# Nanobody design against ClpS

The target is the ATP-dependent Clp protease adapter protein ClpS from Gammaproteobacteria.

Target sequence: MNDEIVIIKASHDDTLVTPKTADPIVQEPPRYRVVLLNDDYTPMDFVVEVLQKFFGKSQHDAVRIMLEVHHQGRGVAGIFTPDIAETKAAMVNDYSRANGHPLTAVTERDD

Starting nanobody, numbered sequentially along its chain: DVQLQASGGGSVQAGGSLRLSCVASQNILRFYQMGWYRQVPGSQRERVALIVRDKTFYAGSVEGRFTISRDNAKNSIYLQMNNLKPEDSAVYYCRAIRSREYWGQGTQVTVSS

Predicted structure:
């Protein structure tokens, strides 16, 4: 699902909502951000590594997000469905602990 | 869900010592980053000490005086606080975090001049 209720724009018209949604209690799952939090102890290079390894960021994007974490206290690493976001946060936290760093990832609803 | 119970606070004269304890409801401390935080009324909660696997990290204001430790068999972490100063007076909270965070209810530490 993911977002295809796209209003497709503009000229359109056409809101292609099908009235036959088969189950009214089924809704698109909410999205969650995985957010990295600054801790003043984790090396900057490690944060870049984590962003590349677990979130597929290019080196340039990973450095930019790392600088946001450093300067703003937090940075968004990615946006996912709830189960995937939780798994990503746990993977980051487990990897950080295995390497002895207090880097923490948390999930937040992406409203 | 993890429940954390903090204890060991109390009143002490400056220069004294206290040991805080935090017991988790589940035997999973080794999977979580654990830590101690403190808060005085009207201020933000501040990080005091963290423990991650075998490594510890401290706020500069407490380094050399406070020691965080973990006992996985007792599912507990501790904060040994030595050479206490009046500015160490606060409510101390333990925290466990992996994909979500959990907090203890806090224990009051009061240090008199």
């Amino acid at each position: 699902m993911n977002d295809e209720i796209v209003i497709i724009k503009a000229s359109h018209d056409d809101t292609l909502v099908t009235p036959k949604t088969a189950d009214p209690i089924v809704q698109e799952p909410p999205r969650y951000r995985v957010v990295l939090l600054n801790d003043d102890y984790t090396p900057m290079d490690f944060v870049v590594e984590v962003l590349q390894k677990f979130f597929g960021k290019s080196q340039h994007d990973a450095v930019r997000i790392m600088l946001e974490v450093h300067h703003q206290g937090r940075g968004v690493a990615g946006i996912f469905t709830p189960d995937i976001a939780e798994t990503k946060a746990a993977m980051v936290n487990d990897y950080s602990r295995a390497n002895g760093h207090p880097l923490t990832a948390v999930t937040e609803r992406d409203d | 869900d993890v429940q954390l119970q903090a204890s060991g606070g109390g009143s002490v004269q400056a220069g004294g010592s206290l040991r805080l304890s935090c017991v988790a409801s589940q035997n999973i401390l080794r999977f979580y980053q654990m830590g101690w935080y403190r808060q005085v009324p009207g201020s933000q909660r501040e990080r005091v000490a963290l423990i991650v696997r075998d490594k510890t990290f401290y706020a500069g204001s407490v380094e050399g005086r406070f020691t965080i430790s973990r006992d996985n068999a007792k599912n507990s972490i501790y904060l040994q606080m030595n050479n206490l100063k009046p500015e160490d007076s606060a409510v101390y909270y333990c925290r466990a975090i992996r994909s979500r965070e959990y907090w203890g209810q806090g224990t009051q530490v009061t240090v008199s001049s």

Every structure and every effect on binding described here is a computed prediction, not a measurement.

## Trial 1

What happens when the nanobody receives F31→Q in CDR1 and F57→Y in CDR2?

The pair is predicted to diminish binding. In the starting design, the backbone of F31 hydrogen-bonds to target R97, and F57 rests against target Y41 and P102. The variant has no reliable placement on ClpS. Both edits add polarity, but their effects cannot be separated.

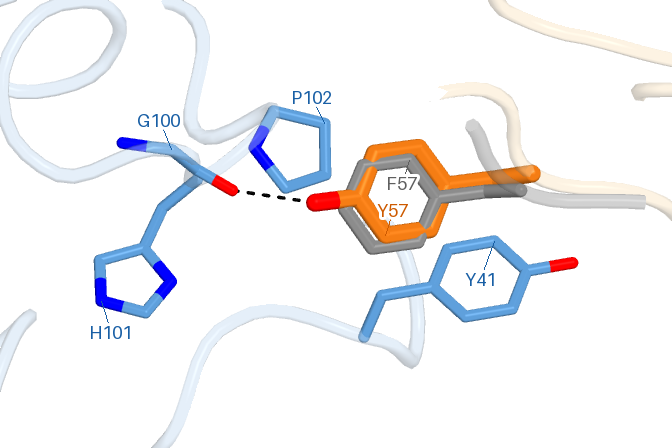
F57→Y near target Y41, G100, H101 and P102, with the old side chain gray, the new one orange and target residues blue. Throughout, dashed lines are the polar contacts of just the one model drawn; a bond that most other predictions lack is treated as absent in the text.

## Trial 2

How does the starting design respond to R30→D in CDR1 with F57→M?

These edits are expected to hurt, and the binding arrangement becomes uncertain. R30 only grazes target R97, and aspartate reverses its charge. Methionine keeps position 57 hydrophobic but lacks the flat ring that may suit target Y41 and P102.

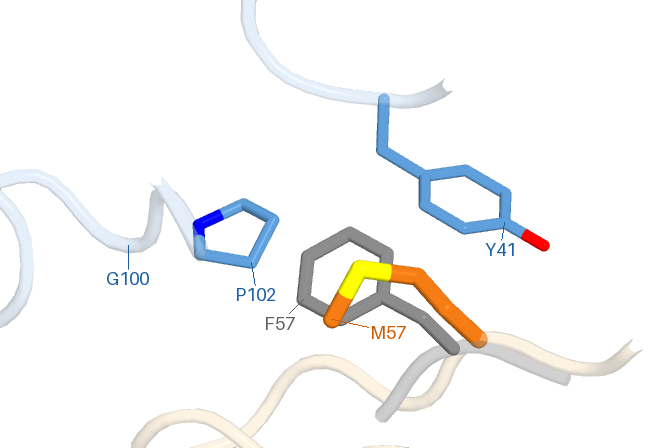
F57→M near target Y41, G100 and P102.

## Trial 3

What comes of combining Q33→G in CDR1 with K55→N in CDR2?

The combination is predicted to be harmful. Q33 lies against target P102 and hydrogen-bonds to its backbone and to target T104, while K55 leans on target G100. No dependable complex emerges. Glycine has no side chain to take over from glutamine, which makes it a plausible cause.

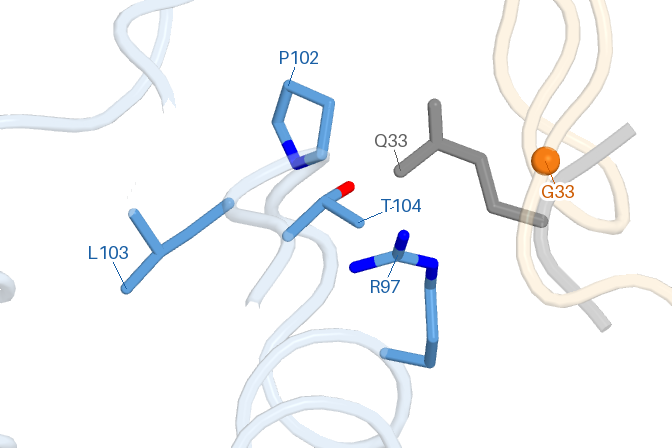
Q33→G near target R97, P102, L103 and T104.

## Trial 4

Does it matter if F57→Y is paired with I97→L in CDR3?

It does: the pair is predicted to diminish binding, leaving the nanobody without a clear position. Binder I97 touches target T104 and makes a backbone hydrogen bond to target R97. Leucine moves a branch point and tyrosine adds a hydroxyl, so even modest changes may disturb the fit.

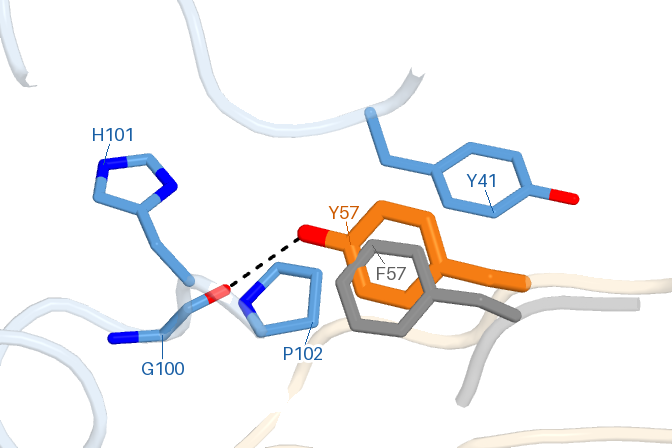
F57→Y near target Y41, G100, H101 and P102.

## Trial 5

What does K55→N do by itself?

It is predicted to boost binding, and the variant becomes the best design so far. Where lysine simply touches target G100, asparagine hydrogen-bonds to its backbone, and binder L50 gains contact with target Y41. A short amide may suit this loop's accessible backbone. The result also points to Q33→G as the likelier problem in trial 3.

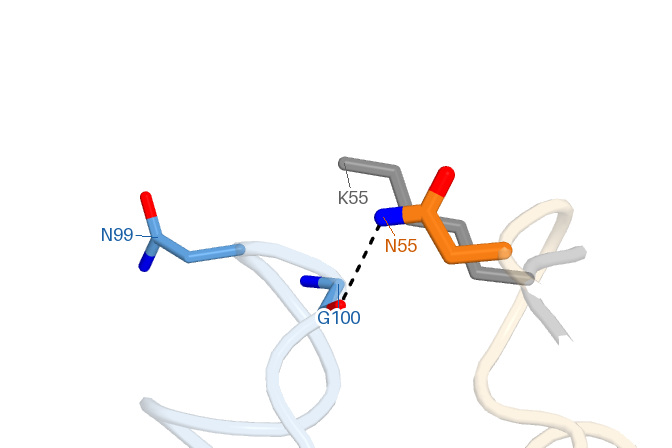
K55→N near target N99 and G100.

## Trial 6

With N55 in place, what is the effect of F31→D?

The edit is expected to help and is carried forward. F31 by now only brushes target R97, and aspartate makes no lasting contact. The nanobody shifts, and its framework residue R47 gains a hydrogen bond to the backbone of target N38. Any benefit therefore seems indirect.

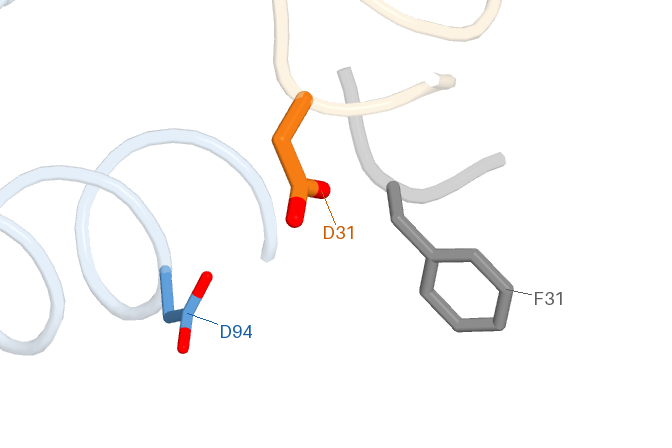
F31→D near target D94.

## Trial 7

How does D31→L compare with the best design so far?

Leucine is predicted to be harmful here, so D31 stays. L31 makes only glancing contact with target R97, and the nanobody moves. Binder Q33 gains contact with target R97 and P102, and binder R47 with target Y41. However, hydrogen bonds disappear from binder R47 to target N38, binder A59 to target Y41, and binder S99 to target T107, which may outweigh those gains.

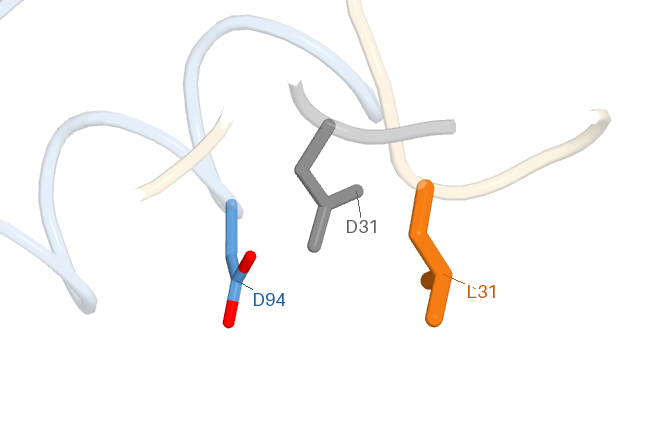
D31→L near target D94.

## Trial 8

What follows from D31→Y together with Y58→V in CDR2?

The two are predicted to diminish binding sharply, and no trustworthy arrangement is found. D31 has no stable partner, whereas Y58 hydrogen-bonds to target Y41 through its backbone. Valine could make that bond too, so a change in local shape or the added bulk at 31 may be responsible.

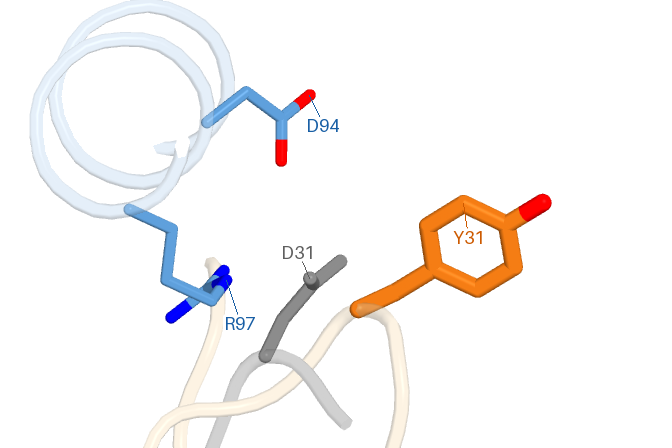
D31→Y near target D94 and R97.

## Trial 9

What happens with E101→I in CDR3?

This edit is expected to hurt considerably. E101 has no consistent contact, and isoleucine only skims target E4, I5 and V106. In the shifted complex, binder Q33 meets target P102, binder R47 meets target Y41, and binder N55 regains its bond to target G100. Binder R53 leaves target R97, and the backbone bond between binder S99 and target T107 breaks, possibly loosening CDR3 from the target's strand.

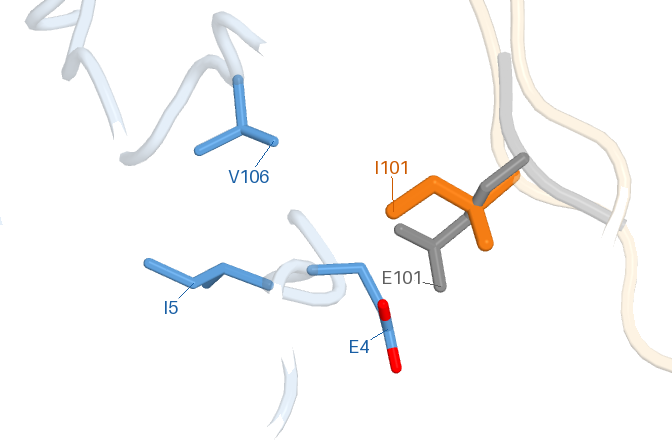
E101→I near target E4, I5 and V106, with the old binder laid onto the new pose.

## Trial 10

How do the CDR3 edits I97→Q and S99→I fare?

They are predicted to be very harmful, with no clear binding mode remaining. Binder I97 sits against target T104, and binder S99 pairs backbones with target T107. A polar amide at 97 or a bulky branched residue at 99 could upset this approach to the strand.

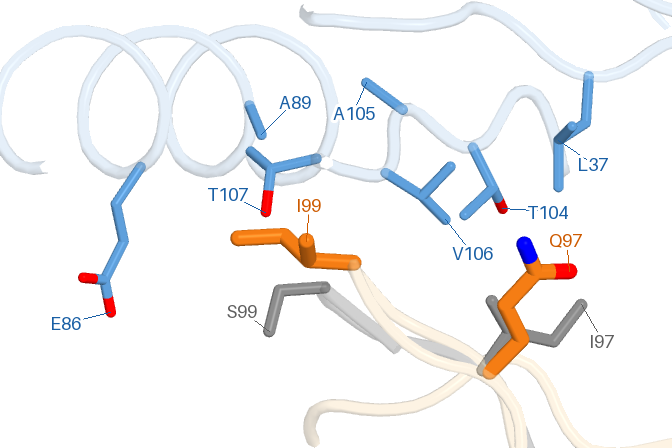
I97→Q and S99→I near target L37, T104, A105, V106 and T107, with the variant laid onto the earlier design's pose.

## Trial 11

What about I97→T and S99→G at the same positions?

These too are predicted to diminish binding greatly, and the model cannot place the nanobody reliably. Threonine offers target T104 less hydrophobic surface. Glycine could still bond to target T107, but may make the loop too flexible. Neither edit is tested alone.

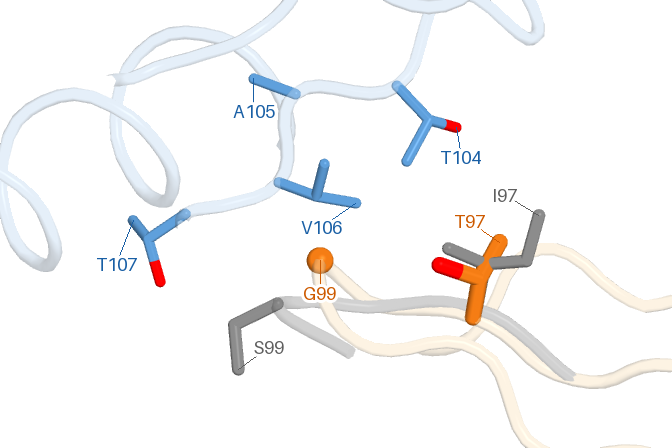
I97→T and S99→G near target T104, A105, V106 and T107, with the variant laid onto the earlier design's pose.

## Trial 12

What does V52→T in CDR2 change?

It is expected to hurt and is set aside. Threonine has nearly valine's shape, with a hydroxyl replacing a methyl, and touches the same target residues, R97 and P102. Neighbouring binder R53 loses contact with target R97, but the contacts give no firm explanation.

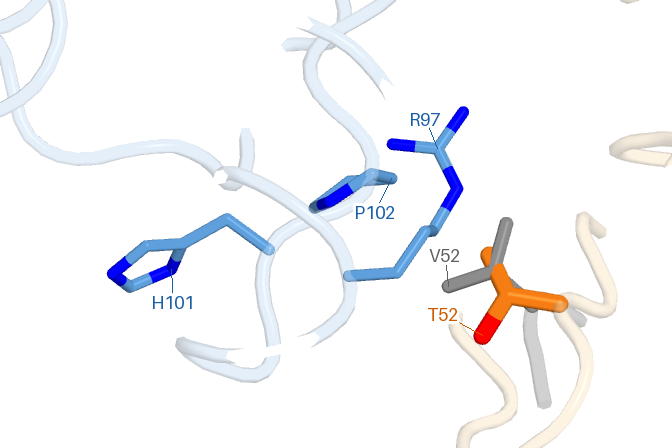
V52→T near target R97, H101 and P102.

## Trial 13

How does the best design so far take D31→Q with F57→T?

A large loss of binding is predicted, along with an uncertain placement. D31 has no regular partner, but threonine removes the ring lying against target Y41 and P102. Every replacement of F57 has accompanied a predicted loss, suggesting that the ring matters, although each came with a second edit.

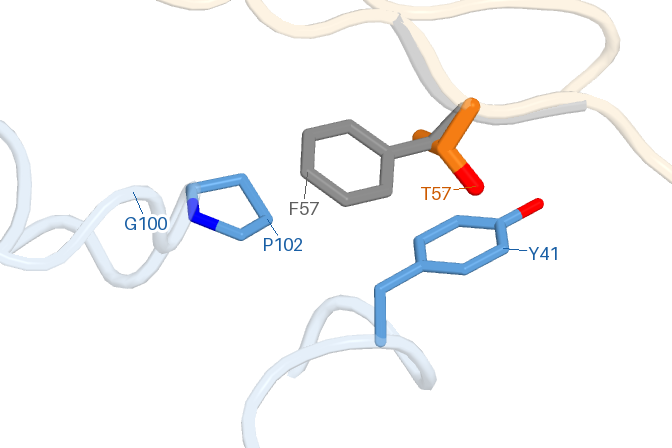
F57→T near target Y41, G100 and P102, with the variant laid onto the earlier design's pose.

## Trial 14

Does L29→F in CDR1 make a difference?

The edit is predicted to be harmless but brings no gain, so L29 stays. Neither side chain engages ClpS consistently, which probably explains the tolerance. Binder L50 loses contact with target P102 at no evident cost.

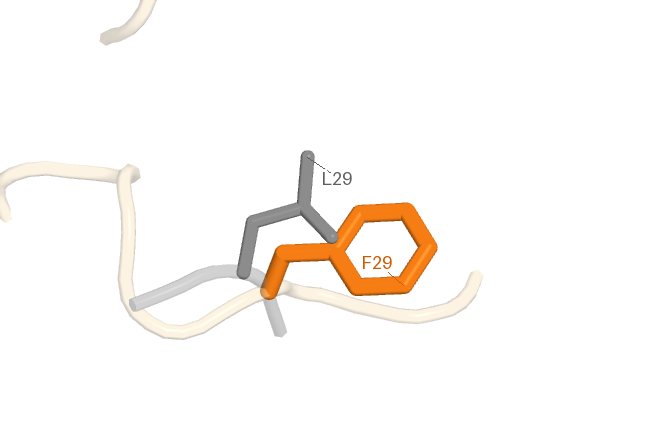
L29→F, with no target residue close enough to be drawn.

## Trial 15

What results from I97→R with E101→N?

The pair is expected to hurt badly, and no convincing complex forms. E101 has no persistent contact to lose, while arginine puts a long, charged side chain where isoleucine meets target T104. That is a plausible mismatch, though the second edit may contribute.

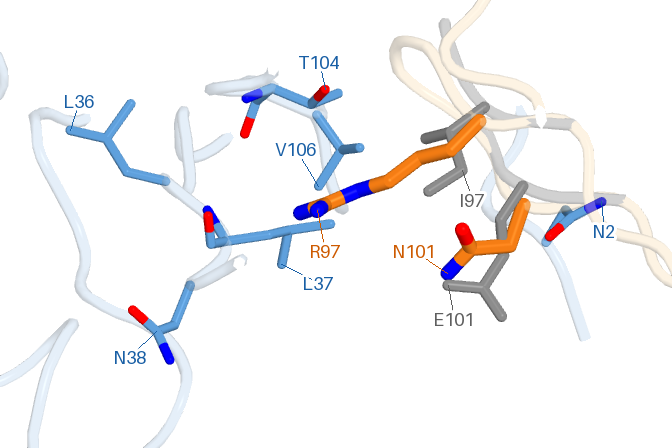
I97→R and E101→N near target L36, L37, N38, T104 and V106, with the variant laid onto the earlier design's pose.

## Trial 16

What is the effect of R30→S?

Predicted binding is essentially unchanged, and the edit is not kept. Neither arginine nor serine holds on to the target, so the positive charge appears dispensable here.

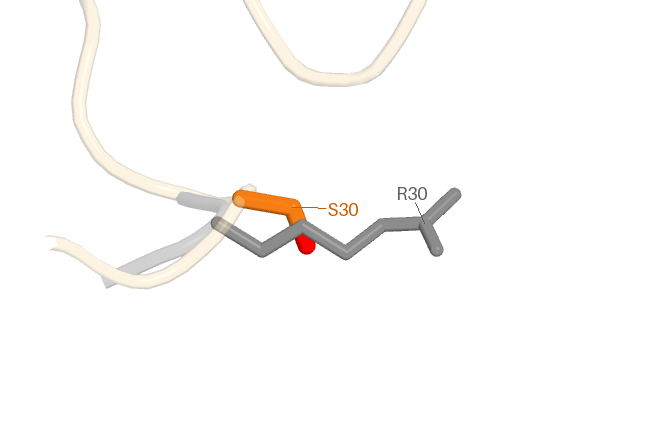
R30→S, with no target residue close enough to be drawn.

## Trial 17

What happens when V52→T and E101→I are made together?

Together they are predicted to boost binding, although each is expected to hurt alone, and both are carried forward. T52 still touches target R97 and P102. I101 lightly meets target L37 and V106, hydrophobic partners that suit isoleucine. Binder R47 gains contact with target Y41, while binder R53 again leaves target R97. Unlike in trial 9, the bond from binder S99 to target T107 survives, which may matter, but the contacts do not explain why the edits cooperate.

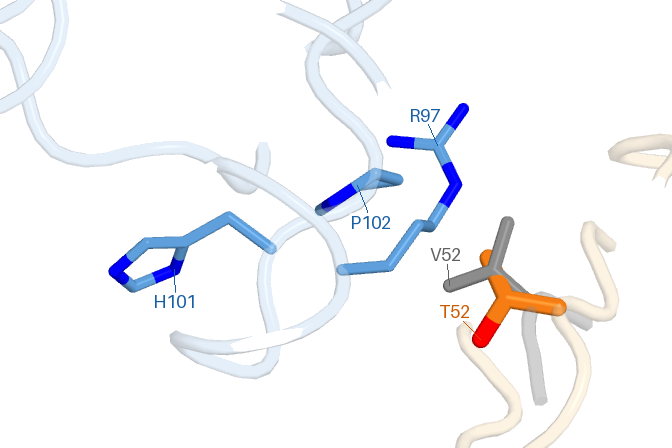
V52→T near target R97, H101 and P102.

## Trial 18

With T52 and I101 in place, how do L29→F and R30→S fare together?

The pair is predicted to be harmless, with no advantage, and is not adopted. Neither position has a lasting target contact before or after, in keeping with the separate trials.

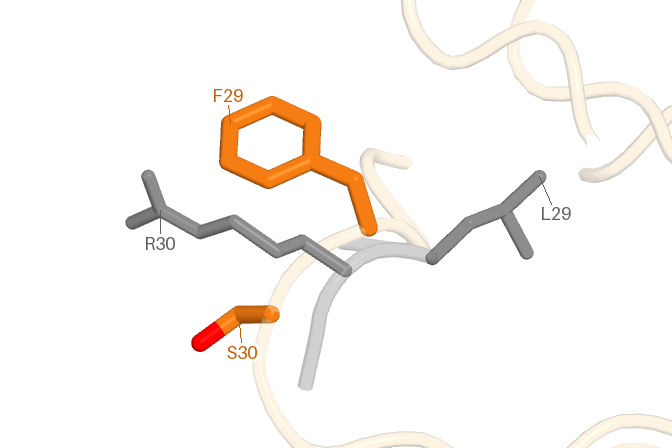
L29→F and R30→S, with no target residue close enough to be drawn.

## Trial 19

What does R30→S do alongside D31→L?

This pairing is predicted to be helpful and is kept. Neither position contacts ClpS steadily before or after, but neighbouring binder Y32 now lies against target N93 and makes a backbone hydrogen bond to target R97. Binder L50 loses target P102, binder I97 loses target V106, and binder R98 loses its backbone bond to target N93. The edits may help CDR1 settle against the target's helix. Since D31→L is predicted to hurt in trial 7, its effect seems to depend on the surrounding sequence.

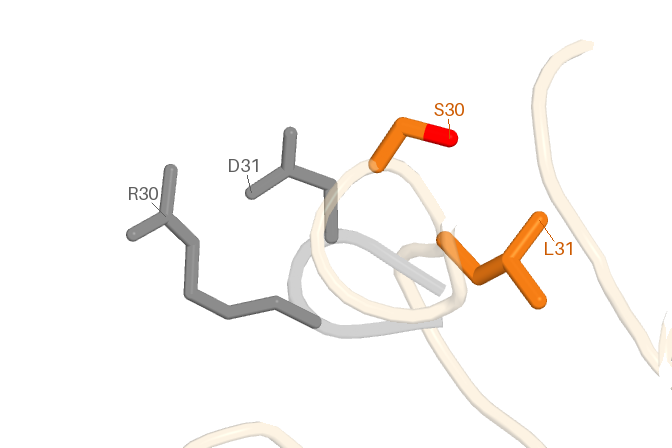
D31→L and R30→S, with the old binder laid onto the new pose and no target residue close enough to be drawn.

## The resulting design

The best design overall comes from trial 19 and carries R30→S, F31→L, V52→T, K55→N and E101→I. It is predicted to bind far better than the starting nanobody, with a confidently modelled interface.

Final sequence: DVQLQASGGGSVQAGGSLRLSCVASQNILSLYQMGWYRQVPGSQRERVALITRDNTFYAGSVEGRFTISRDNAKNSIYLQMNNLKPEDSAVYYCRAIRSRIYWGQGTQVTVSS

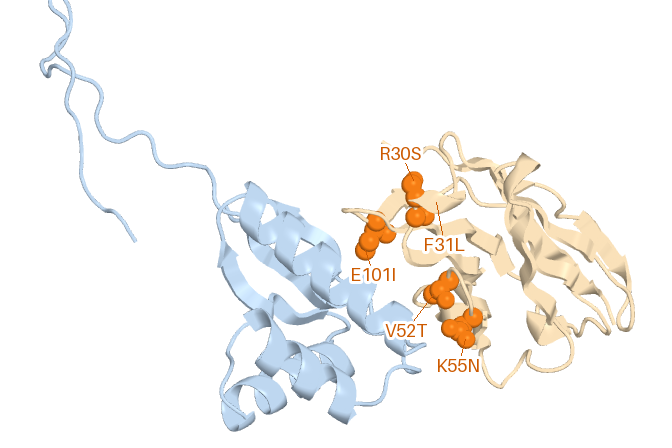
The whole final complex, with the target pale blue, the binder pale orange and side chains that differ from the start as orange spheres.

## What ClpS wants from a binder

Around the target's loops, the predictions favor keeping an aromatic F57 against Y41 and P102, with a hydrophobic L50 also beside Y41. Binder Q33 supplies an amide for hydrogen bonds to target P102 and T104. Binder R47 forms a salt bridge with target D40 and hydrogen-bonds to D39 and Y41, while the backbones of binder Y58 and A59 also hold Y41. Asparagine is favored over lysine at binder position 55, although its bond to target G100 is absent from the final model.

At the target's helix, the favored design places an aromatic Y32 against N93 and a compact T52 between R97 and P102. Along the target's strands, it uses a branched hydrophobic I97 against T104, a small S99 pairing backbones with T107, and a hydrophobic I101 against L37.

The predictions argue against removing the side chain of binder Q33, replacing F57, or disturbing I97 and S99, though this evidence comes from paired edits. Binder positions 29 and 30 appear more tolerant. Positions 31, 52 and 101 depend on context: the predictions favor T52 and I101 together rather than singly, and L31 over D31 only in the design that also carries that pair and S30.